# Side-chain changes in a nanobody modelled against Cas6

A lone tyrosine, set in a loop beside a proline, marks the site examined here on Cas6, a CRISPR-associated endoribonuclease from Sarcina. All structures and binding changes described are computational predictions, not observations.

Target sequence: MKKKYYIETKVICFLKQDIARKDANYIIGNSINQSMFLDENLKELHKKSGFKFYSFDSFYPLSDKNGIYNKGSIYMFRLRSLNDNFANSIANILKKFQNEYFNVIAVEKNIRAKRTIESLISLTPIIITEKGSRGIKNDITTSCTPDAILTNLIKKYNSFNDTNISLEDVGEMFLLSQVTSKPLGMNYKGIKLIGLKYNFHIASNSLAQDLAFFAEAIGLGEKTSAIGSGFCHAVYL

Starting nanobody: QVQLVESGGGLVQPGRSLRLSCAASGYNLRLNPVAWYRQAPGKQRELVASIEVTGETNYADSVKGRFTISRDNGKNTVYLQMNSLKPEDTAVYYCNVPDFDYWGQGTQVTVSS

Here is the predicted structure of the unmutated complex.
């Protein structure tokens, strides 16, 4: 993988309304999309089918004991991208952005260099869905597995790098796969998607490390750019 | 079976210090956020401090600069160092893992002049 860094943008928000934790990622995702429509090139990126190669997490600090981010308080979310032009353009637009939910009061960009990854810990639920005869199904017991997560990651990696790596080529990337949450719901377009958090220990070989860095940047599973699912913390060697 | 056990509470004079511990069994505290709450008699339980998976910390305004949350991953323990204690810090202190709704039994802190 030629790209050796990603850009992380911290977006500091003043909340104008209470926001439920289960809705926060959808609201953040829609807010990013609204901001993209303010720039012609980003508007066209949003309209294209296929992978967008950016991810974001939920608000920091934690919601209150009732699962609410409070009106009148300041929160931050992180946005990561492997595309420098996107990262720079979206950061500039977000500096002045507001909607009914929050006002952006500060933006900070940081370059995050590739490092040897010991483990990936998901900070937001990882979503894997399947399609049935009537649309998307989300059966957590059969869909959100380490193999399904890795298959999805390889597909995105191949699309980004113009490669044709198979699951067989990767071999054993996840030396340990540990579920770290109960099933957690994320609201998406009027439906509730169920995901799991994981801790993955990463193999030391070059391909596993390239895939782990890619996942650190763009997230694990589906909907990483839509609702910020599968946003990861990397523990470095 | 997951268990959280708080310890380190007690009776102390104002201005003194205590260190609370939250030890876990059956669960690795590094993998999720951990929070300390407190509840005084007749009051609602309130957030005191939290530590994220990333290590980032957050504090209630009433304890900023006096209390420090930390995590020792080798001992699977989260601490609350409480300095410059005041009578209004008197409460039962609980540790919590929000994503699993795990709570400890609580430890009493009493600050009496």
């Amino acid at each position: 993988m030629k790209k050796k860094y990603y850009i992380e943008t911290k977006v500091i928000c003043f909340l104008k309304q209470d926001i439920a934790r289960k809705d926060a990622n959808y609201i953040i995702g829609n807010s990013i999309n609204q901001s993209m429509f303010l720039d012609e090139n980003l508007k066209e990126l949003h309209k294209k089918s296929g992978f967008k190669f950016y991810s974001f997490d939920s608000f920091y600090p934690l919601s209150d004991k009732n699962g609410i981010y409070n009106k009148g308080s300041i929160y931050m979310f992180r946005l990561r991208s492997l595309n420098d032009n996107f990262a720079n353009s979206i950061a500039n637009i977000l500096k002045k952005f507001q909607n009914e939910y929050f006002n952006v009061i500060a933006v900070e960009k940081n370059i995050r260099a590739k490092r040897t990854i010991e483990s990936l810990i998901s900070l937001t639920p990882i979503i894997i869905t399947e399609k049935g005869s009537r649309g998307i199904k989300n059966d957590i017991t059969t869909s959100c597995t380490p193999d399904a997560i890795l298959t999805n990651l390889i597909k995105k990696y191949n699309s980004f790098n113009d490669t044709n790596i198979s699951l067989e080529d990767v071999g054993e990337m996840f030396l340990l796969s540990q579920v770290t949450s109960k099933p957690l719901g994320m609201n998406y377009k009027g439906i509730k998607l169920i995901g799991l958090k994981y801790n993955f220990h990463i193999a030391s070989n070059s391909l596993a490390q390239d895939l782990a860095f890619f996942a650190e940047a763009i997230g694990l599973g589906e909907k990483t750019s839509a609702i910020g699912s599968g946003f990861c913390h990397a523990v470095y060697l | 079976q997951v268990q959280l056990v708080e310890s380190g509470g007690g009776l102390v004079q104002p201005g003194r210090s205590l260190r609370l511990s939250c030890a876990a069994s059956g669960y690795n505290l590094r993998l999720n956020p951990v929070a300390w709450y407190r509840q005084a008699p007749g009051k609602q339980r309130e957030l005191v401090a939290s530590i994220e998976v990333t290590g980032e910390t957050n504090y209630a305004d009433s304890v900023k600069g006096r209390f420090t949350i930390s995590r020792d991953n080798g001992k699977n323990t989260v601490y609350l160092q409480m300095n410059s204690l005041k009578p209004e810090d008197t409460a039962v202190y609980y540790c919590n893992v929000p994503d699993f709704d795990y709570w400890g039994q609580g430890t009493q802190v009493t600050v009496s002049s």

Numbering runs sequentially along each chain, not by an antibody scheme. Each step mutated the template, the best nanobody so far, and was compared with it. Mutated residues are always the binder's, and their contact partners the target's.

## 1. Positions 54 and 101

Alanine was put in place of Thr54, which lay against target His233, and phenylalanine in place of Asp101, which grazed Lys182. The calculation strongly disfavored the pair and gave no reliable pose. Removing a carboxylate near lysine may have contributed.

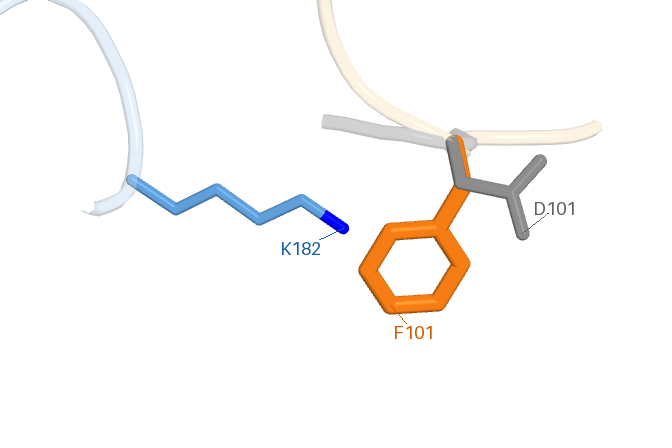
Phenylalanine (orange) in place of Asp101 (gray), overlaid on the template pose, with target Lys182 (blue). Throughout, dashed lines are the polar contacts of just the one model drawn; the text counts only contacts that most of the models share.

## 2. Positions 50 and 54

This step tried glycine in place of Ser50, which brushed target Leu62, and serine in place of Thr54, beside His233. Predicted binding was essentially unchanged, and the template stayed. Both new residues touched those partners only lightly, suggesting that threonine's methyl group mattered little.

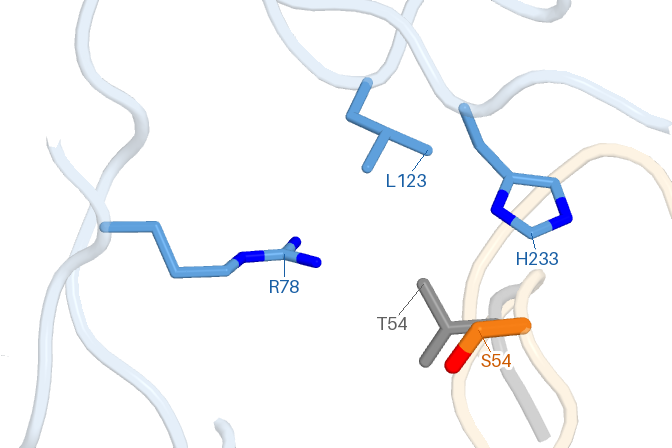
Serine in place of Thr54, with target Arg78, Leu123 and His233.

## 3. Positions 99 and 100

CDR3 received threonine in place of Asp99, salt-bridged to target Lys197, and isoleucine in place of Phe100, which rested on Thr180 and Ser181. The modelled interface deteriorated sharply. No dependable pose emerged, plausibly because threonine could not replace the charge pair.

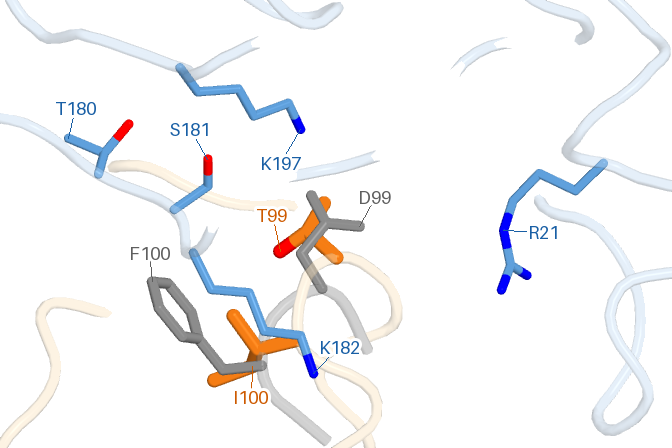
Threonine and isoleucine in place of Asp99 and Phe100, with target Thr180, Ser181 and Lys197.

## 4. Positions 52 and 100

Lysine went in place of Glu52, which contacted target Tyr60 and Leu62, and tryptophan in place of Phe100, on the Thr180 loop. Predicted affinity was much lower, with no settled pose. Either charge reversal or the larger ring could have been responsible.

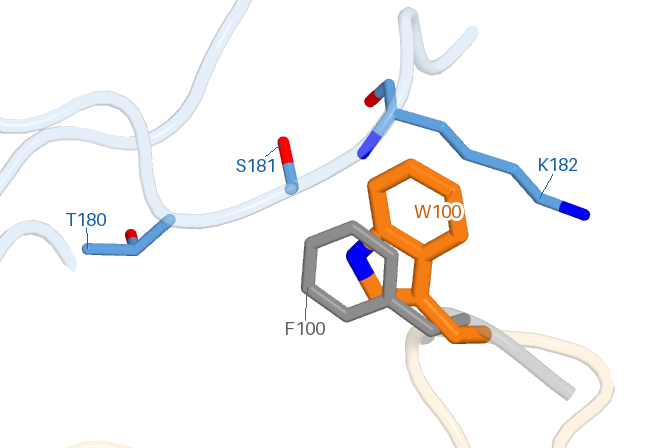
Tryptophan in place of Phe100, overlaid on the template pose, with target Thr180, Ser181 and Lys182.

## 5. Positions 100 and 101

Tyrosine was introduced in place of both Phe100, against target Thr180 and Ser181, and Asp101, near Lys182. This variant was heavily disfavored by the calculation and could not be confidently placed. As in step 1, an aromatic ring had displaced Asp101, a possible common cause.

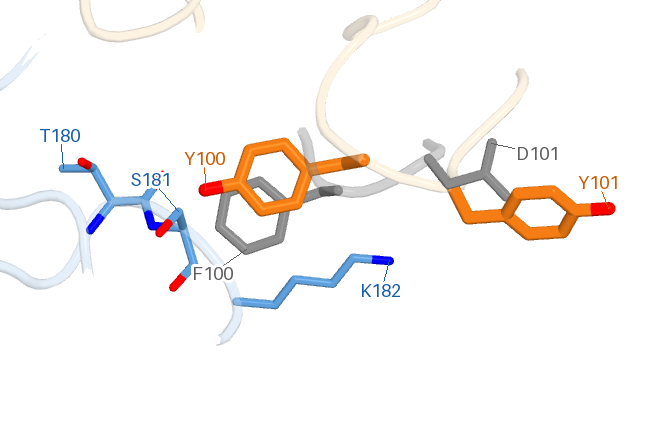
Tyrosines in place of Phe100 and Asp101, overlaid on the template pose, with target Thr180, Ser181 and Lys182.

## 6. Positions 52 and 54

CDR2 took aspartate in place of Glu52, which met target Tyr60 and Leu62, and glutamine in place of Thr54, against His233. Predicted binding was reduced. Gln54 kept His233 and hydrogen-bonded to target Arg78, but the shorter Asp52 lost Leu62 and scarcely reached Tyr60. The lost packing may have outweighed the new bond.

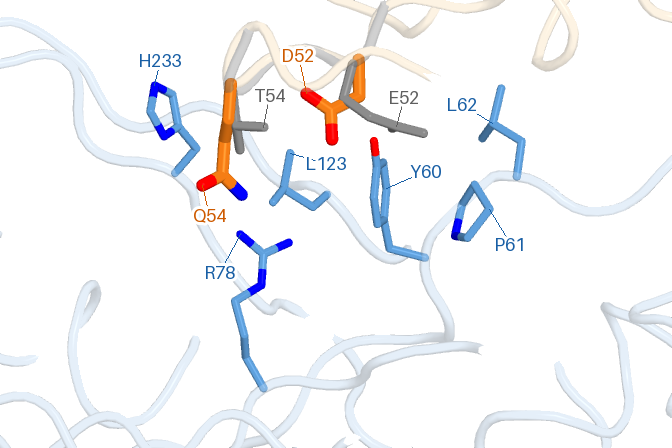
Aspartate and glutamine in place of Glu52 and Thr54, with target Tyr60, Leu62, Arg78 and His233.

## 7. Position 100

The only mutation was valine in place of Phe100, whose ring lay on target Thr180 and Ser181. Predicted affinity hardly moved, so the template remained. Val100 leaned on Lys182 instead, and binder Val53 lost contact with His233. The ring appeared dispensable.

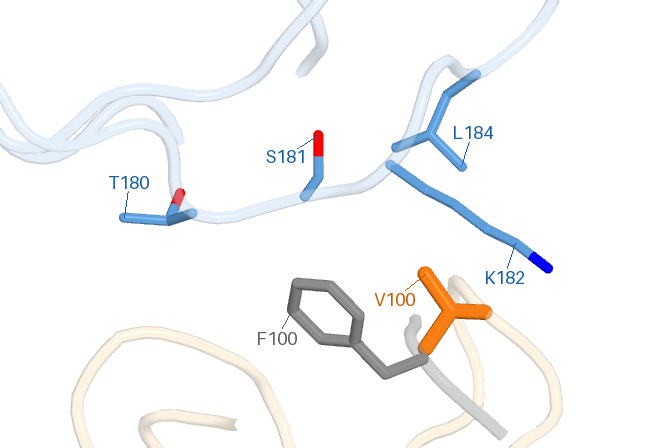
Valine in place of Phe100, with target Thr180, Ser181, Lys182 and Leu184.

## 8. Positions 32 and 100

Glutamine was tested in place of Asn32, hydrogen-bonded to the target backbone at Thr180, with glutamate in place of Phe100, on the same loop. The calculation showed no clear preference, and neither was kept. Gln32 bonded to Lys197 instead, while Glu100 touched Ser181, suggesting that position 100 could accommodate even a charge.

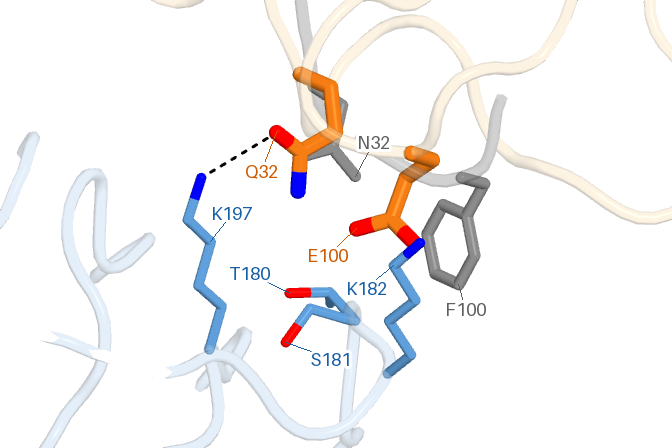
Glutamine and glutamate in place of Asn32 and Phe100, with target Thr180, Ser181 and Lys197.

## 9. Positions 52 and 57

Arginine was put in place of Glu52, beside target Tyr60 and Leu62, and isoleucine in place of Thr57, whose backbone hydrogen-bonded to Tyr60. Predicted binding fell steeply, leaving no trustworthy pose. The echo of step 4 suggested that a long cation at 52 suited this lysine-rich site poorly, although neither step isolated it.

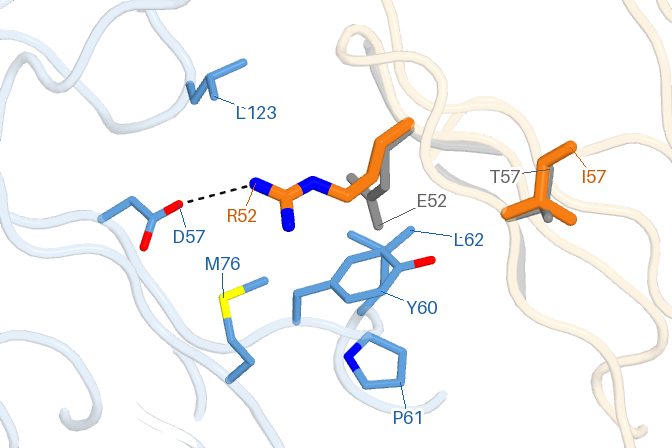
Arginine and isoleucine in place of Glu52 and Thr57, with target Tyr60, Pro61 and Leu62.

## 10. Positions 32 and 56

Glutamine in place of Asn32, which bonded to the backbone of target Thr180, was combined with aspartate in place of Glu56, against Tyr60. The modelled interface improved, and this variant became the template. Both new residues kept their predecessors' contacts, which left the gain unexplained and attributable only to the pair.

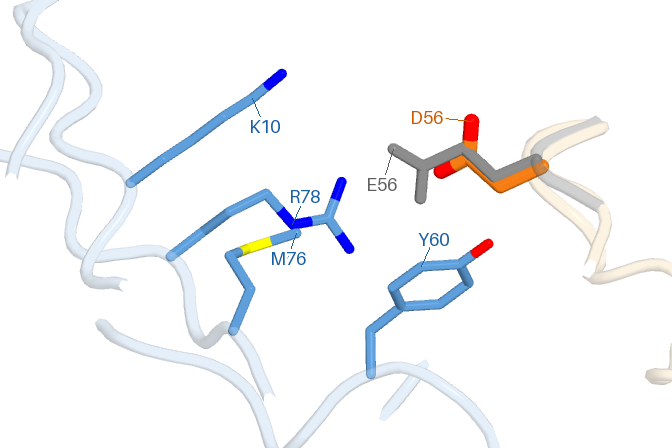
Aspartate in place of Glu56, with target Lys10, Tyr60, Met76 and Arg78.

## 11. Positions 50 and 53

The mutations were proline in place of Ser50, just touching target Leu62, and phenylalanine in place of Val53, nestled against Ile121 and Leu123. Predicted affinity was far lower, and the pose uncertain. Proline may have distorted the binder's backbone, or the ring may have crowded the hydrophobic patch.

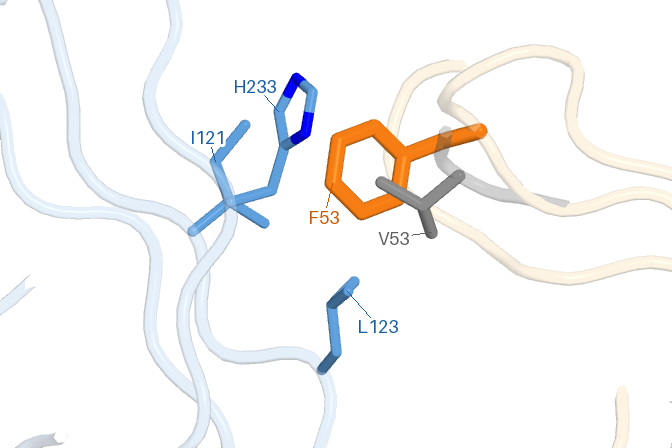
Phenylalanine in place of Val53, with target Ile121, Leu123 and His233.

## 12. Position 100

Tyrosine was tried alone in place of Phe100, which in this template contacted target Thr180, Ser181 and Lys182. Predicted binding stayed about level, and phenylalanine was retained. Tyr100 touched only Ser181. Its tolerance here, albeit on a newer template, pointed to the Asp101 mutation as the likelier problem in step 5.

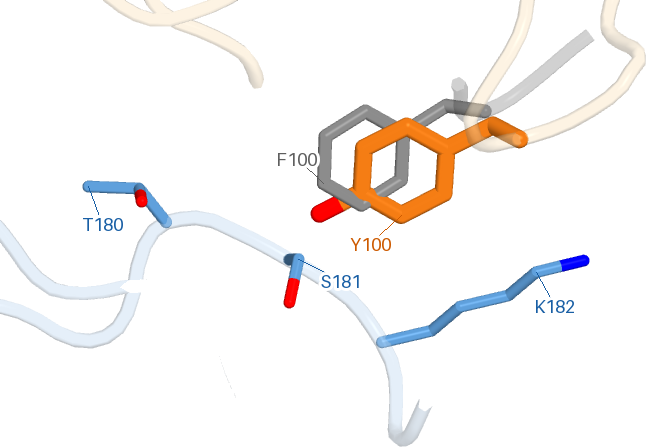
Tyrosine in place of Phe100, with target Thr180, Ser181 and Lys182.

## 13. Positions 53 and 100

Phenylalanine in place of Val53, against target Ile121 and Leu123, accompanied tyrosine in place of Phe100, on the Thr180 loop. The calculation strongly disfavored the combination and found no convincing pose. Because Tyr100 alone had been neutral, Phe53 was implicated, probably through excess bulk.

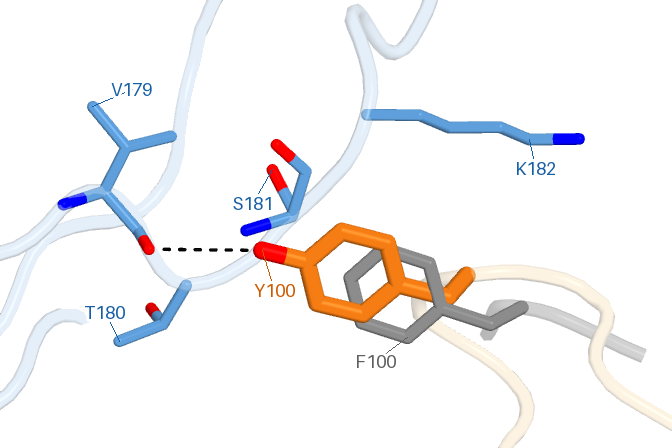
Tyrosine in place of Phe100, with target Val179, Thr180, Ser181 and Lys182.

## 14. Positions 30 and 100

This step used tyrosine in place of Arg30, which skimmed target Val235, and leucine in place of Phe100, spanning Thr180 to Lys182. Predicted affinity was higher, and both entered the template. Tyr30 settled against target Ile121, while Leu100 kept only Ser181. Trading a cation for nonpolar packing may have helped, though the mutations were not separated.

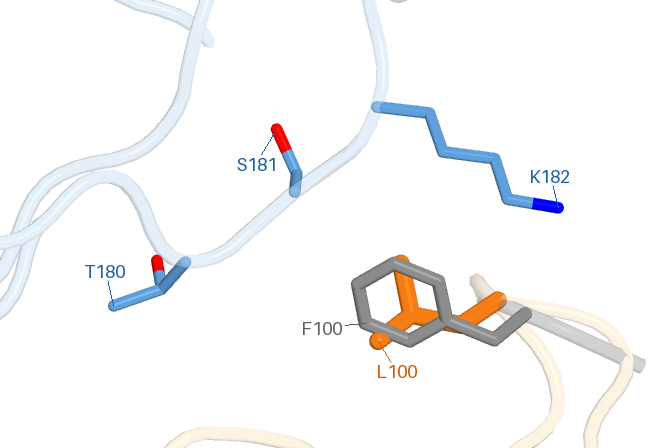
Leucine in place of Phe100, with target Thr180, Ser181 and Lys182.

## 15. Positions 54 and 99

Aspartate went in place of Thr54, against target His233, and serine in place of Asp99, now salt-bridged to Arg21 and Lys197. The modelled interface deteriorated badly, with no credible pose. As in step 3, losing the carboxylate at 99 was a plausible cause, but the new charge at 54 could not be excluded.

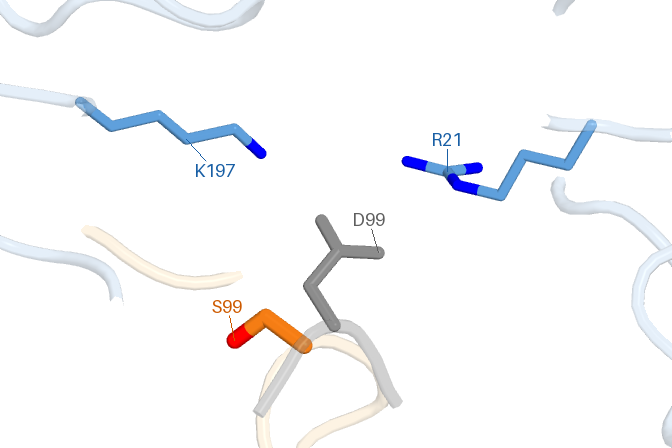
Serine in place of Asp99, overlaid on the template pose, with target Arg21 and Lys197.

## 16. Positions 53 and 100

Leucine was introduced in place of Val53, which contacted target Ile121, Leu123 and His233, and proline in place of Leu100, on Ser181. Predicted binding was greatly reduced, and no pose was reliable. Leucine may have crowded the patch, as inferred for phenylalanine, or proline may have reshaped CDR3.

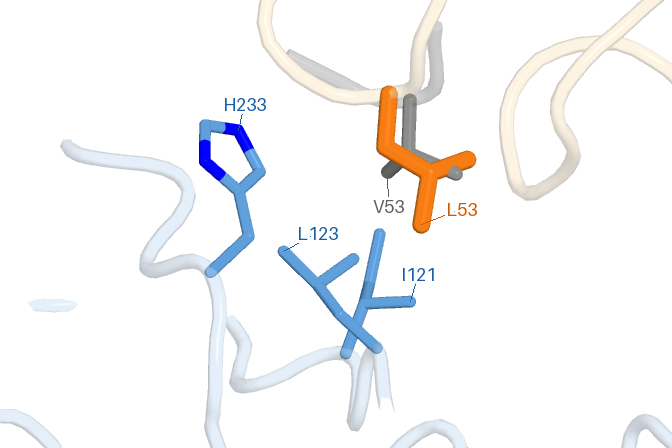
Leucine in place of Val53, overlaid on the template pose, with target Ile121, Leu123 and His233.

## 17. Position 33

CDR1 received leucine in place of Pro33, which rested against target Leu62. The calculation favored this mutation, and it was kept. Leu33 maintained that contact and binder Leu47 joined it, while binder Asp99 gained packing against Lys197 and a backbone-to-backbone hydrogen bond with Lys182. Meanwhile, binder Tyr27 lost its bond to the Thr180 backbone, Tyr30 left Ile121, and Glu52 left Leu62. A fuller hydrophobic cluster and a resettled interface probably outweighed these losses.

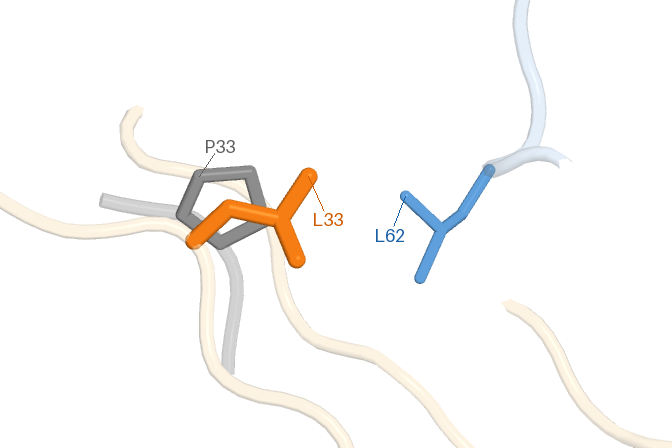
Leucine in place of Pro33, with target Leu62.

## What the predictions favor on Cas6

The best design carried Tyr30, Gln32, Leu33, Asp56 and Leu100. Its interface was confidently modelled, and its predicted binding was far better than the starting nanobody's.

Final nanobody: QVQLVESGGGLVQPGRSLRLSCAASGYNLYLQLVAWYRQAPGKQRELVASIEVTGDTNYADSVKGRFTISRDNGKNTVYLQMNSLKPEDTAVYYCNVPDLDYWGQGTQVTVSS

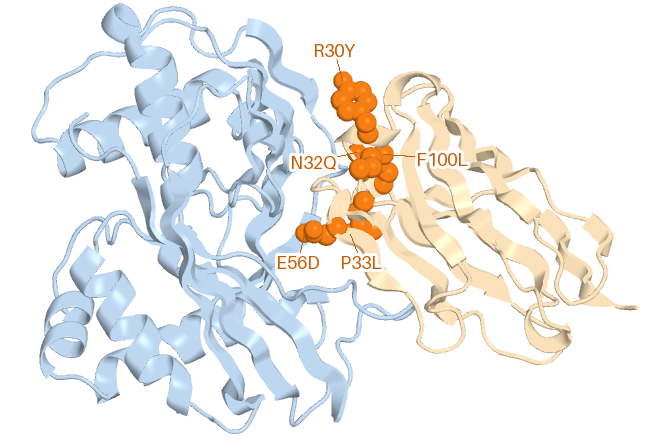
The final complex, with the target pale blue, the binder pale orange and side chains that differ from the start as orange spheres.

The predictions favored nonpolar packing around target Leu62, where binder Leu33, the only gain traced to a single mutation, was joined by Leu47 and Pro98. Binder Leu31 and a compact Val53 covered target Ile121, with Val53 also reaching Leu123. Target Tyr60 was met by the acidic Glu52 and Asp56 and the backbone of Thr57.

Around the target's Thr180 loop, the preferred design offered polar partners: Gln32 for the Thr180 backbone, Asp99 for Lys197 and Asp101 for Lys182. Binder position 100 accepted varied side chains, and position 54, beside target His233, accepted threonine or serine.

The calculations argued against enlarging Val53, shortening Glu52 or making it basic, and replacing Asp99 or Asp101 with uncharged residues, although these cautions rested on paired mutations.